The binder in this example covers a surface near the C-terminus of an anti-sigma factor antagonist from Thermomonosporaceae. Short helices and their connecting loops present two tryptophans, several aliphatic side chains and some acidic groups. Both the structures and the binding effects described here come from computation, not experiment.

Target sequence: MDIALEMAVIDCPRYALAIPRGEIDAHTEPAFRRQLFDVIRARPLIIDLTEVSFFDCTALKAVIAAERRCRDRGSALAVTGLRAGAEQVFRLARAGEIVPLCPTIQEAIWCVVPLSDEEIASWS

Starting binder sequence: SPEIMRLFEQALRSGGSDALVNKIVQLLKKKSKDKAKKIIKKMKNKFLKALKDEGDSPFRKRRYKKAMKKLRKALSKYFGDIPDDEFFDIN

Folding the sequences together gives this model.
Amino acid sequence: MDIALEMAVIDCPRYALAIPRGEIDAHTEPAFRRQLFDVIRARPLIIDLTEVSFFDCTALKAVIAAERRCRDRGSALAVTGLRAGAEQVFRLARAGEIVPLCPTIQEAIWCVVPLSDEEIASWS
Amino acid sequence: SPEIMRLFEQALRSGGSDALVNKIVQLLKKKSKDKAKKIIKKMKNKFLKALKDEGDSPFRKRRYKKAMKKLRKALSKYFGDIPDDEFFDIN
Repeated sequence: MDIALEMAVIDCPRYALAIPRGEIDAHTEPAFRRQLFDVIRARPLIIDLTEVSFFDCTALKAVIAAERRCRDRGSALAVTGLRAGAEQVFRLARAGEIVPLCPTIQEAIWCVVPLSDEEIASWS
Repeated sequence: SPEIMRLFEQALRSGGSDALVNKIVQLLKKKSKDKAKKIIKKMKNKFLKALKDEGDSPFRKRRYKKAMKKLRKALSKYFGDIPDDEFFDIN
């Protein structure tokens, strides 16, 4: 067993939080993509990259594919926990226009989790 | 219209999701020109208030501005001469 990638999933009532740990590259990306796709529901998905030590263009393609799958199911995807390496990959690919890059989990929730009826009423 | 204003608030947070922007435009197209103008003015005022209320969050402010930029573009496409004024200028 030499998989350099693990992923915890926290399934909350209004969103799912995926927390990969380790390296996401051409070797581990197929497992990463599969695991993301397995957790995508009609609820929004937040990916926290804080524990990811290596993130390249292959990893980015998996995230973009997951975003498309969320959108196809009527939900949304946001990313948080960017470290310098992953941030540079997102920036160079201009992927922040496709996938919201949020400074915290709280801002990711704010971005992609639909307002409850109570929250909408307070805005009115 | 309460429905349009609810969708607008969600669109602001989403940074101008294409689905939400398109739905807002379709609902506005069903209104008379005078009613649509009043609703658009209310959206502008709500945007300016929201932008001020989020004074400590550059991230949220950028999302709001992105949403308004997309909405203004979509409205101009369907309503032609939408008031182009400084409340949509976010440079």

The binder is a helical miniprotein of 91 residues, and all mutations are made in it. Residues numbered above 91 belong to the target; the rest are the binder's unless stated otherwise. Initially, binder helix 1 lies across Trp110, Leu115, Ile120 and Trp123, helix 3 reaches Trp123, and helix 4 covers Trp110 and its surroundings. Each candidate is made from, and compared with, the working design, meaning the best so far.

## Candidate 1

Three mutations are combined: Glu9 to Trp, Phe59 to Leu and Arg63 to Asn. In helix 1, Glu9 rests against Leu115 and Trp123. In helix 4, Phe59 touches Cys102, Pro103, Glu107, Trp110 and Cys111, while Arg63 meets Pro100 and Trp110.

Predicted binding is weaker, and no reliable model of the complex emerges. The smaller helix 4 side chains may cover less surface, but the mutations cannot be judged separately.

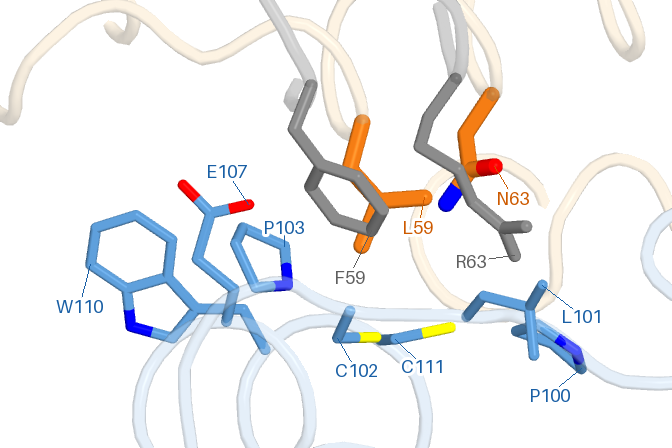
Phe59 to Leu and Arg63 to Asn near target Pro100, Pro103 and Trp110, with old side chains gray, new ones orange and target residues blue. The close-ups each come from a single predicted structure, whose polar contacts are dashed; a bond that most other predictions lack is treated as absent in the text.

## Candidate 2

Here the mutations are Glu9 to Thr, Arg60 to Lys and Lys66 to Tyr. Glu9 contacts Leu115 and Trp123. In helix 4, Arg60 lies against Trp110 and forms a salt bridge with Glu107, whereas Lys66 only grazes Gly96 and Glu97.

The set is predicted to weaken binding and leaves the binder's placement uncertain. Lysine keeps the charge at position 60 but lacks the flat guanidinium group that suits an aromatic neighbor, which is one possible cost.

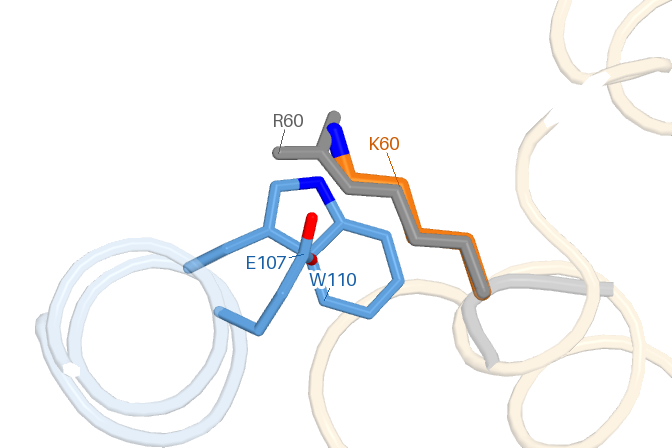
Arg60 to Lys, overlaid on the earlier pose beside target Glu107 and Trp110.

## Candidate 3

Glu9 to Trp is now joined by Arg13 to Leu and Lys66 to Arg. Glu9 and Arg13 share Leu115, with Glu9 also reaching Trp123 and Arg13 reaching Trp110. Lys66 sits at the margin.

This combination is predicted to be damaging. With no dependable pose, crowding by tryptophan and the shorter reach of leucine are only possible explanations.

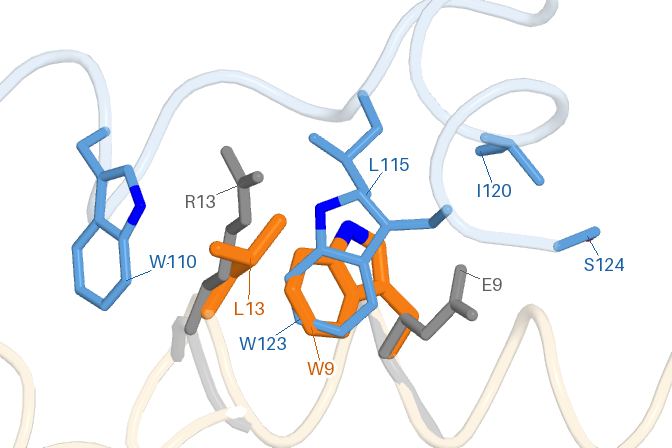
Arg13 to Leu and Glu9 to Trp, overlaid on the earlier pose near target Trp110, Leu115 and Trp123.

## Candidate 4

A single mutation, Asp53 to Glu, lengthens an acidic side chain in helix 3 that has no steady contact with the target.

The mutation is predicted to be tolerated, with little change in binding, although the modelled pose is uncertain. That fits a conservative exchange outside the main contacts. The starting sequence remains the working design.

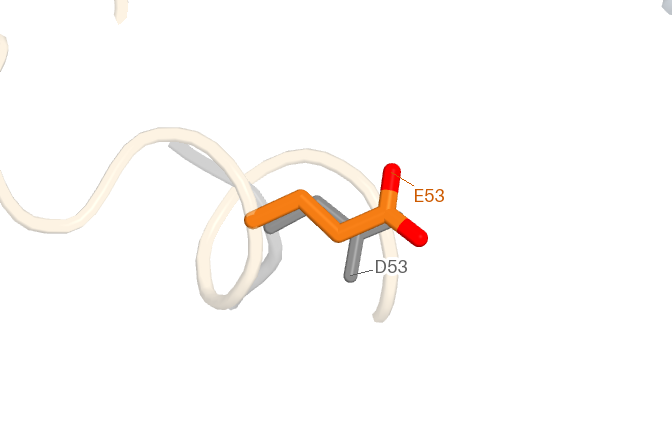
Asp53 to Glu, with no target residue close enough to be drawn.

## Candidate 5

This candidate combines Pro2 to Arg, Glu9 to Met and Pro58 to Glu. The prolines, in helices 1 and 4, make no lasting target contact. Glu9 lies against Leu115 and Trp123.

Predicted binding is stronger, and all three mutations enter the working design. Met9 touches the same partners, while Arg2 and Glu58 find no steady ones. A flexible, nonpolar side chain probably suits this hydrophobic patch better than a carboxylate, which is costly to strip of water. Replacing the prolines could also affect the helices, so the credit cannot be assigned.

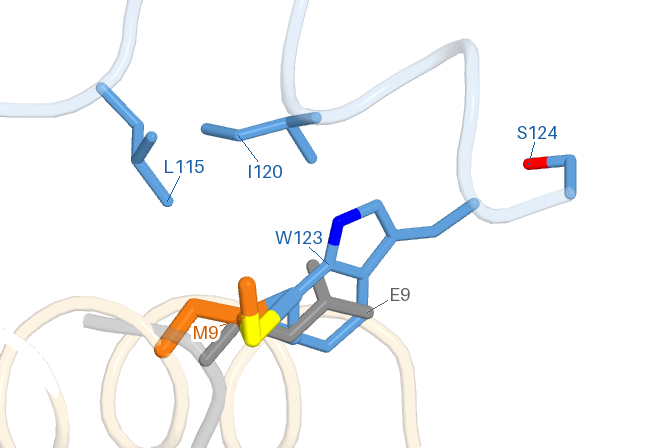
Glu9 to Met beside target Leu115, Ile120 and Trp123.

## Candidate 6

The only mutation is Lys46 to Asn, in helix 3. In the working design, Lys46 leans on Trp123 but lacks the hydrogen bond to its backbone seen in the starting model.

The mutation is predicted to strengthen binding and is carried forward. Asn46 both touches Trp123 and hydrogen-bonds to its backbone. Elsewhere, Arg6 gains a hydrogen bond to the Leu115 backbone and a salt bridge with Asp117, and Lys42 reaches Ser124. The short amide may let the target's tail settle against helices 1 and 3 together.

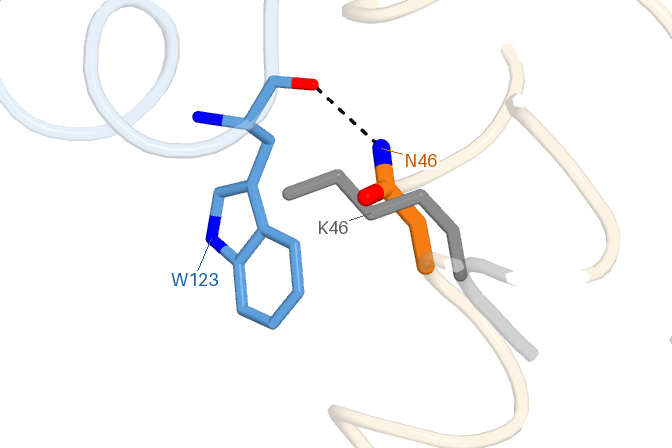
Lys46 to Asn beside target Trp123.

## Candidate 7

Ala19 to Phe places a large aromatic ring in helix 2, where the alanine has no steady target contact.

Predicted binding is much weaker, and the complex cannot be modelled with confidence. Interface contacts do not explain this. The ring might disturb the packing of the binder's own helices.

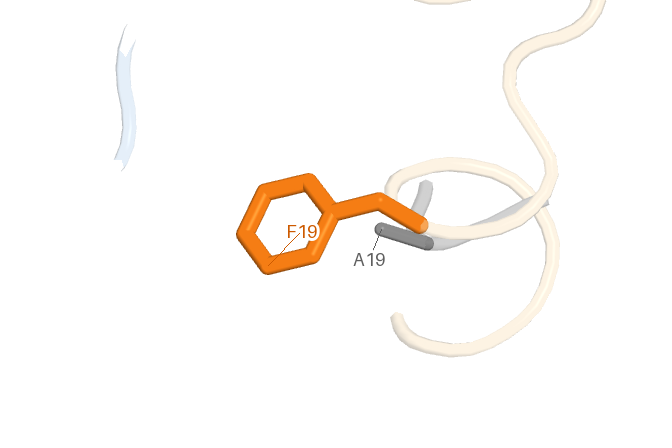
Ala19 to Phe, overlaid on the earlier pose, with no target residue close enough to be drawn.

## Candidate 8

The mutations are Arg6 to Leu, Phe59 to Asp and Tyr64 to Lys. Arg6, in helix 1, bonds to Asp117 and the Leu115 backbone and touches Ile120. Phe59 covers the patch around Pro103, and Tyr64, also in helix 4, rests on Trp110.

Together they are predicted to weaken binding greatly, and no clear pose results. Leucine cannot make arginine's polar bonds, and aspartate would bring negative charge to a largely nonpolar patch beside Glu107. Either could contribute, as could losing the tyrosine ring.

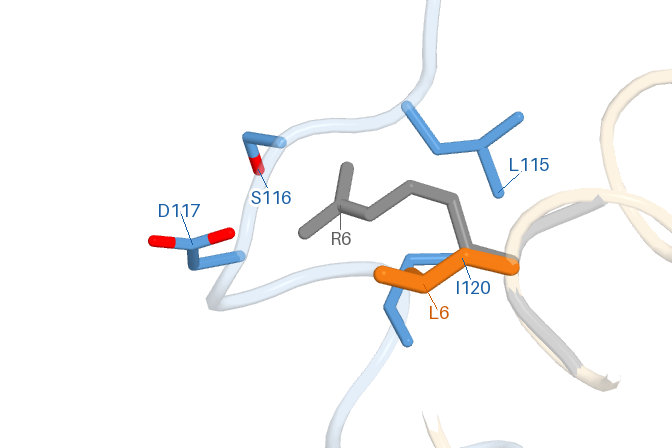
Arg6 to Leu, overlaid on the earlier pose near target Leu115, Asp117 and Ile120.

## Candidate 9

Arg6 to Tyr accompanies Arg13 to Tyr and Glu54 to Met. Arg6 engages Leu115, Asp117 and Ile120, Arg13 spans Trp110 and Leu115, and Glu54 in helix 3 just brushes Trp110.

The result is far weaker predicted binding, without a trustworthy pose. Rigid, neutral rings may be poor substitutes for flexible, charged side chains facing this acidic stretch of the target.

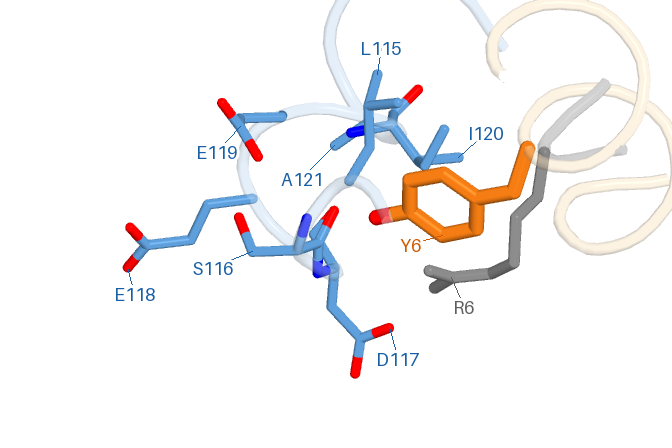
Arg6 to Tyr, overlaid on the earlier pose near target Leu115, Asp117 and Ile120.

## Candidate 10

Met9 to Leu exchanges one nonpolar side chain for another. In the working design, Met9 touches Ile120 and Trp123.

Predicted binding is essentially unchanged, and Met9 stays. Leu9 keeps both partners and adds Leu115. Arg2 reaches Ile120, Phe8 reaches Trp123 and Leu12 reaches Trp110, but Arg6 loses its polar bonds and Lys49 leaves Trp123. The added packing appears to offset these losses.

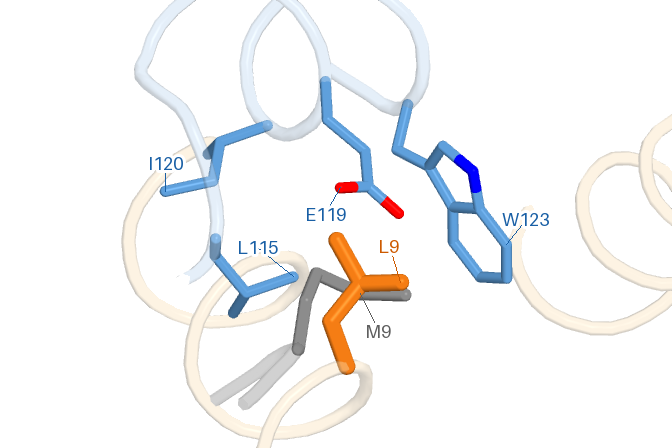
Met9 to Leu among target Leu115, Ile120 and Trp123.

## Candidate 11

Arg6 to Leu is paired with Lys49 to Phe and Tyr64 to Phe. Arg6 contacts Leu115, Asp117 and Ile120, Lys49 in helix 3 lies along Trp123, and Tyr64 meets Trp110.

These mutations are predicted to be highly damaging. Phe64 still touches Trp110, but Leu6 retains only Ile120 and Phe49 has no steady partner. Met9 also leaves Ile120, Lys42 leaves Ser124, and Asn46 loses its hydrogen bond. Since candidate 10 gives up the polar bonds of Arg6 at no net predicted cost, the wider loosening around the target's tail may matter more.

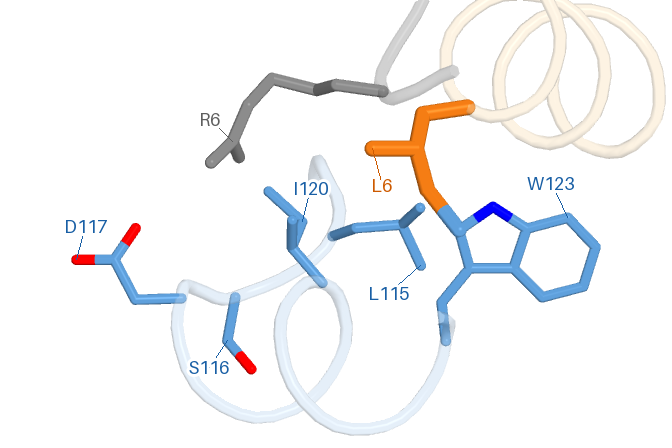
Arg6 to Leu near target Leu115, Asp117 and Ile120.

## Candidate 12

This candidate carries Lys42 to Tyr, Lys49 to Arg and Phe59 to Leu. The helix 3 lysines touch Ser124 and Trp123, respectively, and Phe59 covers the patch around Pro103.

Binding is predicted to be much weaker, with the binder's position unresolved. Disturbing both ends of the interface at once may be responsible.

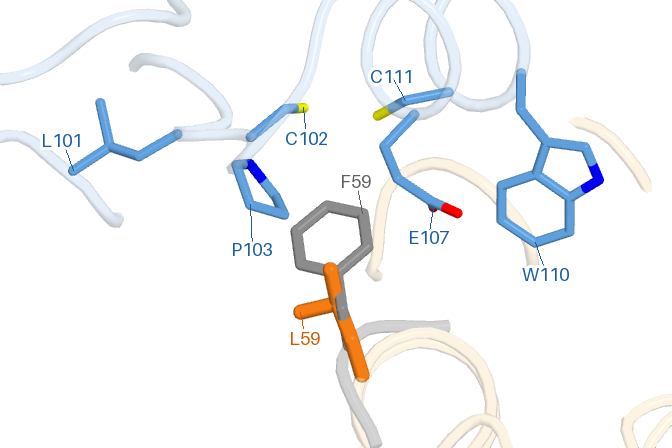
Phe59 to Leu near target Cys102, Pro103, Glu107, Trp110 and Cys111.

## Candidate 13

The mutations are Met5 to Leu, Arg13 to Ala and Arg63 to Leu. Met5, in helix 1, skims Ile120, Trp123 and Ser124. Arg13 contacts Trp110 and Leu115, and Arg63 contacts Pro100, Trp110 and Cys111.

A large loss of binding is predicted, and no convincing pose is found. Both arginines border Trp110, so shortening them plausibly leaves its ring less well covered.

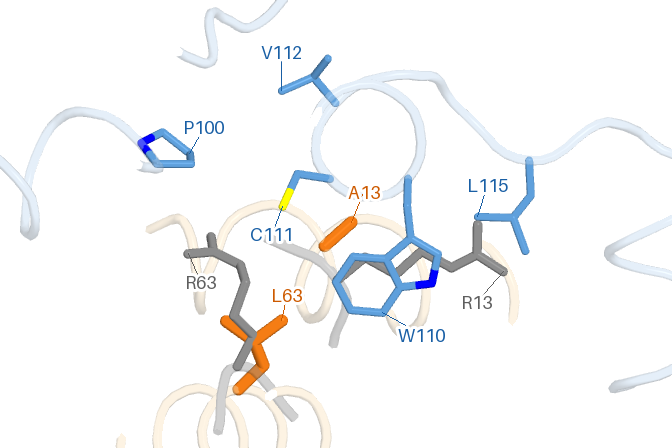
Arg13 to Ala and Arg63 to Leu, overlaid on the earlier pose near target Pro100, Trp110 and Leu115.

## Candidate 14

Asn46 to Trp comes with Asp53 to Val and Lys66 to Gly. Asn46 touches Trp123 and bonds to its backbone, while Asp53 and Lys66 lightly contact Trp123 and Glu97, respectively.

Predicted binding is weaker. Trp46 meets Trp123 without the hydrogen bond, and Val53 and Gly66 have no steady partners. Leu12 gains Trp110, and Arg13 gains Cys111 and a hydrogen bond to the Val113 backbone, but Arg6 loses its polar bonds and Lys42 loses Ser124. The bulky ring may undo the arrangement that Asn46 supports, and glycine may also destabilize helix 4.

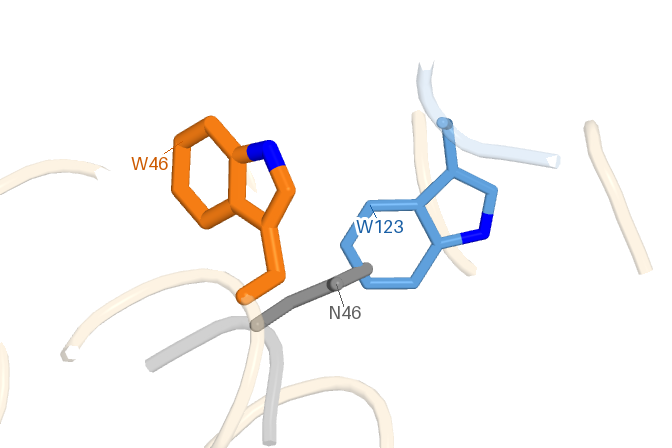
Asn46 to Trp beside target Trp123, with the earlier binder overlaid on the new pose.

## Candidate 15

Here Arg6 to Tyr joins Gln10 to Glu and Arg63 to Glu. Arg6 engages Leu115, Asp117 and Ile120, Gln10 in helix 1 touches Pro114, and Arg63 spans Pro100, Trp110 and Cys111.

The combination is predicted to weaken binding severely, leaving no reliable pose. Every mutation makes the binder less positive, which probably suits the acidic target surface poorly.

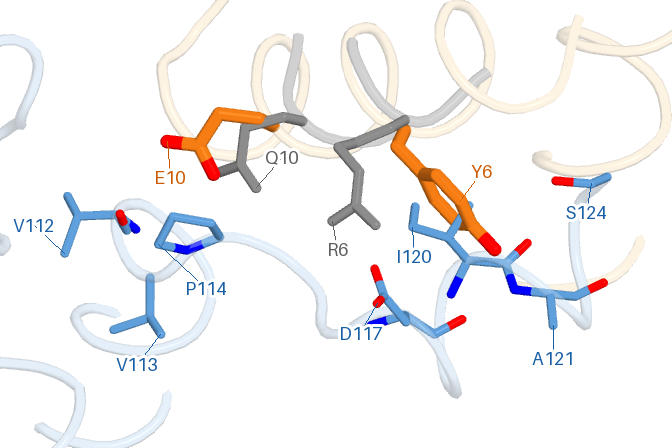
Arg6 to Tyr and Gln10 to Glu, overlaid on the earlier pose near target Pro114, Asp117 and Ile120.

## Candidate 16

The mutations are Gln10 to Glu, Asn46 to Gly and Phe59 to Ile. The original residues contact Pro114, Trp123 and the patch around Pro103, respectively.

Predicted binding is far weaker, and the docking is uncertain. Glycine has no side chain to bond with Trp123, and isoleucine lacks phenylalanine's broad face, so separate anchors may be compromised together.

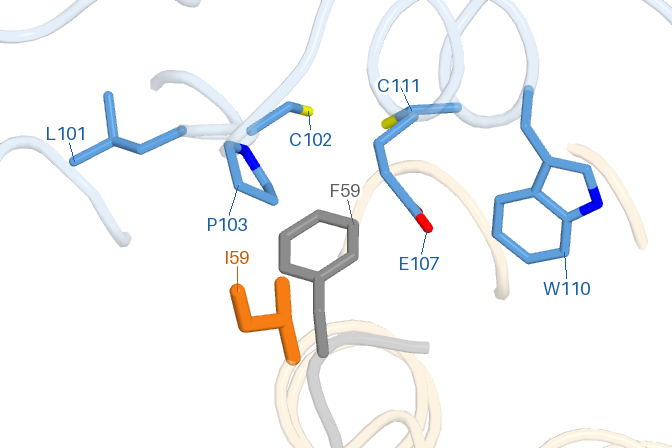
Phe59 to Ile near target Cys102, Pro103, Glu107, Trp110 and Cys111.

## Candidate 17

Ile24 to Val, Lys37 to Arg and Tyr64 to Leu are made together. Ile24 in helix 2 and Lys37 in helix 3 have no steady target contact, while Tyr64 rests on Trp110.

The set is predicted to be advantageous, and all three mutations join the working design. Leu64 keeps the Trp110 contact, and Val24 and Arg37 remain outside the interface. Glu54 gains a hydrogen bond to Trp110 and Arg2 reaches Ile120, although Phe59 leaves Trp110. The smaller leucine may let the tryptophan settle near Glu54, but the other mutations could contribute through the binder's fold.

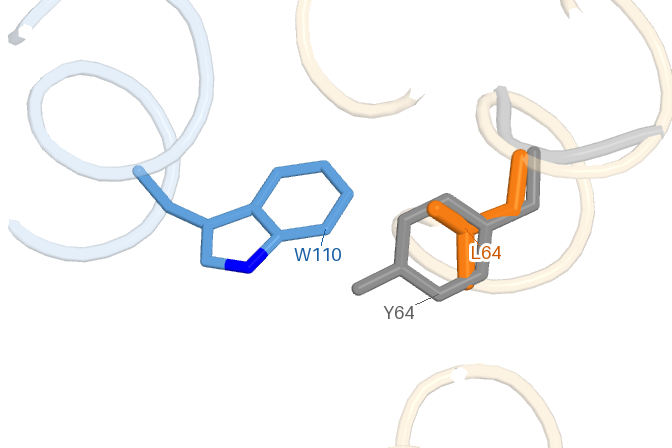
Tyr64 to Leu beside target Trp110.

## Candidate 18

This candidate combines Ser14 to Thr, Ser17 to Leu and Ala19 to Phe. Ser14, in helix 1, grazes Cys111. Ser17 in the following loop and Ala19 in helix 2 have no steady target partners.

Predicted binding is weaker. Yet Thr14 packs against Cys111, Leu17 against Ile98 and Pro100, and Phe19 against the target's Arg71. Arg63 trades its Pro100 contact for a hydrogen bond to the Leu101 backbone, and Lys70 forms a salt bridge with Glu97. These contacts do not explain the decline. Phe19, predicted to be damaging alone in candidate 7, may carry a cost that the added contacts cannot repay.

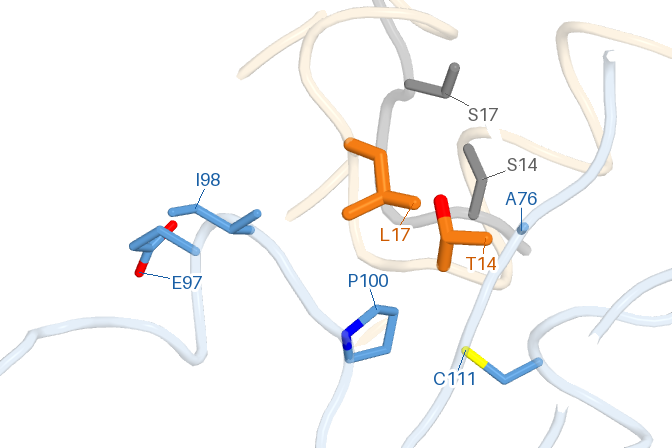
Ser17 to Leu and Ser14 to Thr near target Ile98, Pro100 and Cys111.

## The resulting design

Candidate 17 is the best design overall, with a confidently modelled interface and much stronger predicted binding than the starting sequence. It carries Pro2 to Arg, Glu9 to Met, Ile24 to Val, Lys37 to Arg, Lys46 to Asn, Pro58 to Glu and Tyr64 to Leu.

Final binder sequence: SREIMRLFMQALRSGGSDALVNKVVQLLKKKSKDKARKIIKKMKNNFLKALKDEGDSEFRKRRLKKAMKKLRKALSKYFGDIPDDEFFDIN

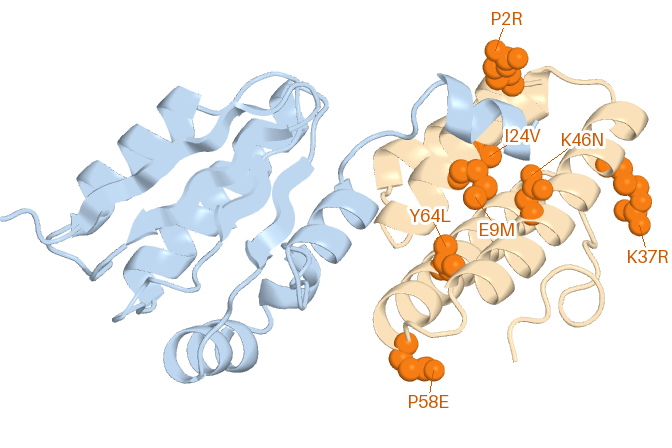
The final complex, with the target pale blue, the binder pale orange and side chains that differ from the start shown as orange spheres.

## What the target wants

The predictions favor a binder that holds both target tryptophans. At Trp123 and neighboring Leu115, they favor methionine or leucine at binder position 9, with a compact hydrogen-bonding asparagine at 46, the only gain traced to a single mutation. Lys42 and Lys49 flank the target's tail, and Arg6 supplies positive charge opposite Asp117.

Around Trp110, the favored arrangement has long arginines at 13, 60 and 63, a hydrogen-bond acceptor at 54 and leucine at 64. Arg60 also pairs with Glu107, and the aromatic ring of Phe59 covers the patch at Pro103. Every candidate replacing Arg6, Arg13, Phe59, Arg60 or Arg63 has weaker predicted binding, though none isolates those positions.

The predictions argue against phenylalanine at 19 and, less directly, against tryptophan at 9 or 46 and the exchange of interface arginines for shorter, aromatic or acidic side chains. They favor a close fit to this surface over simply adding hydrophobic bulk or more contacts.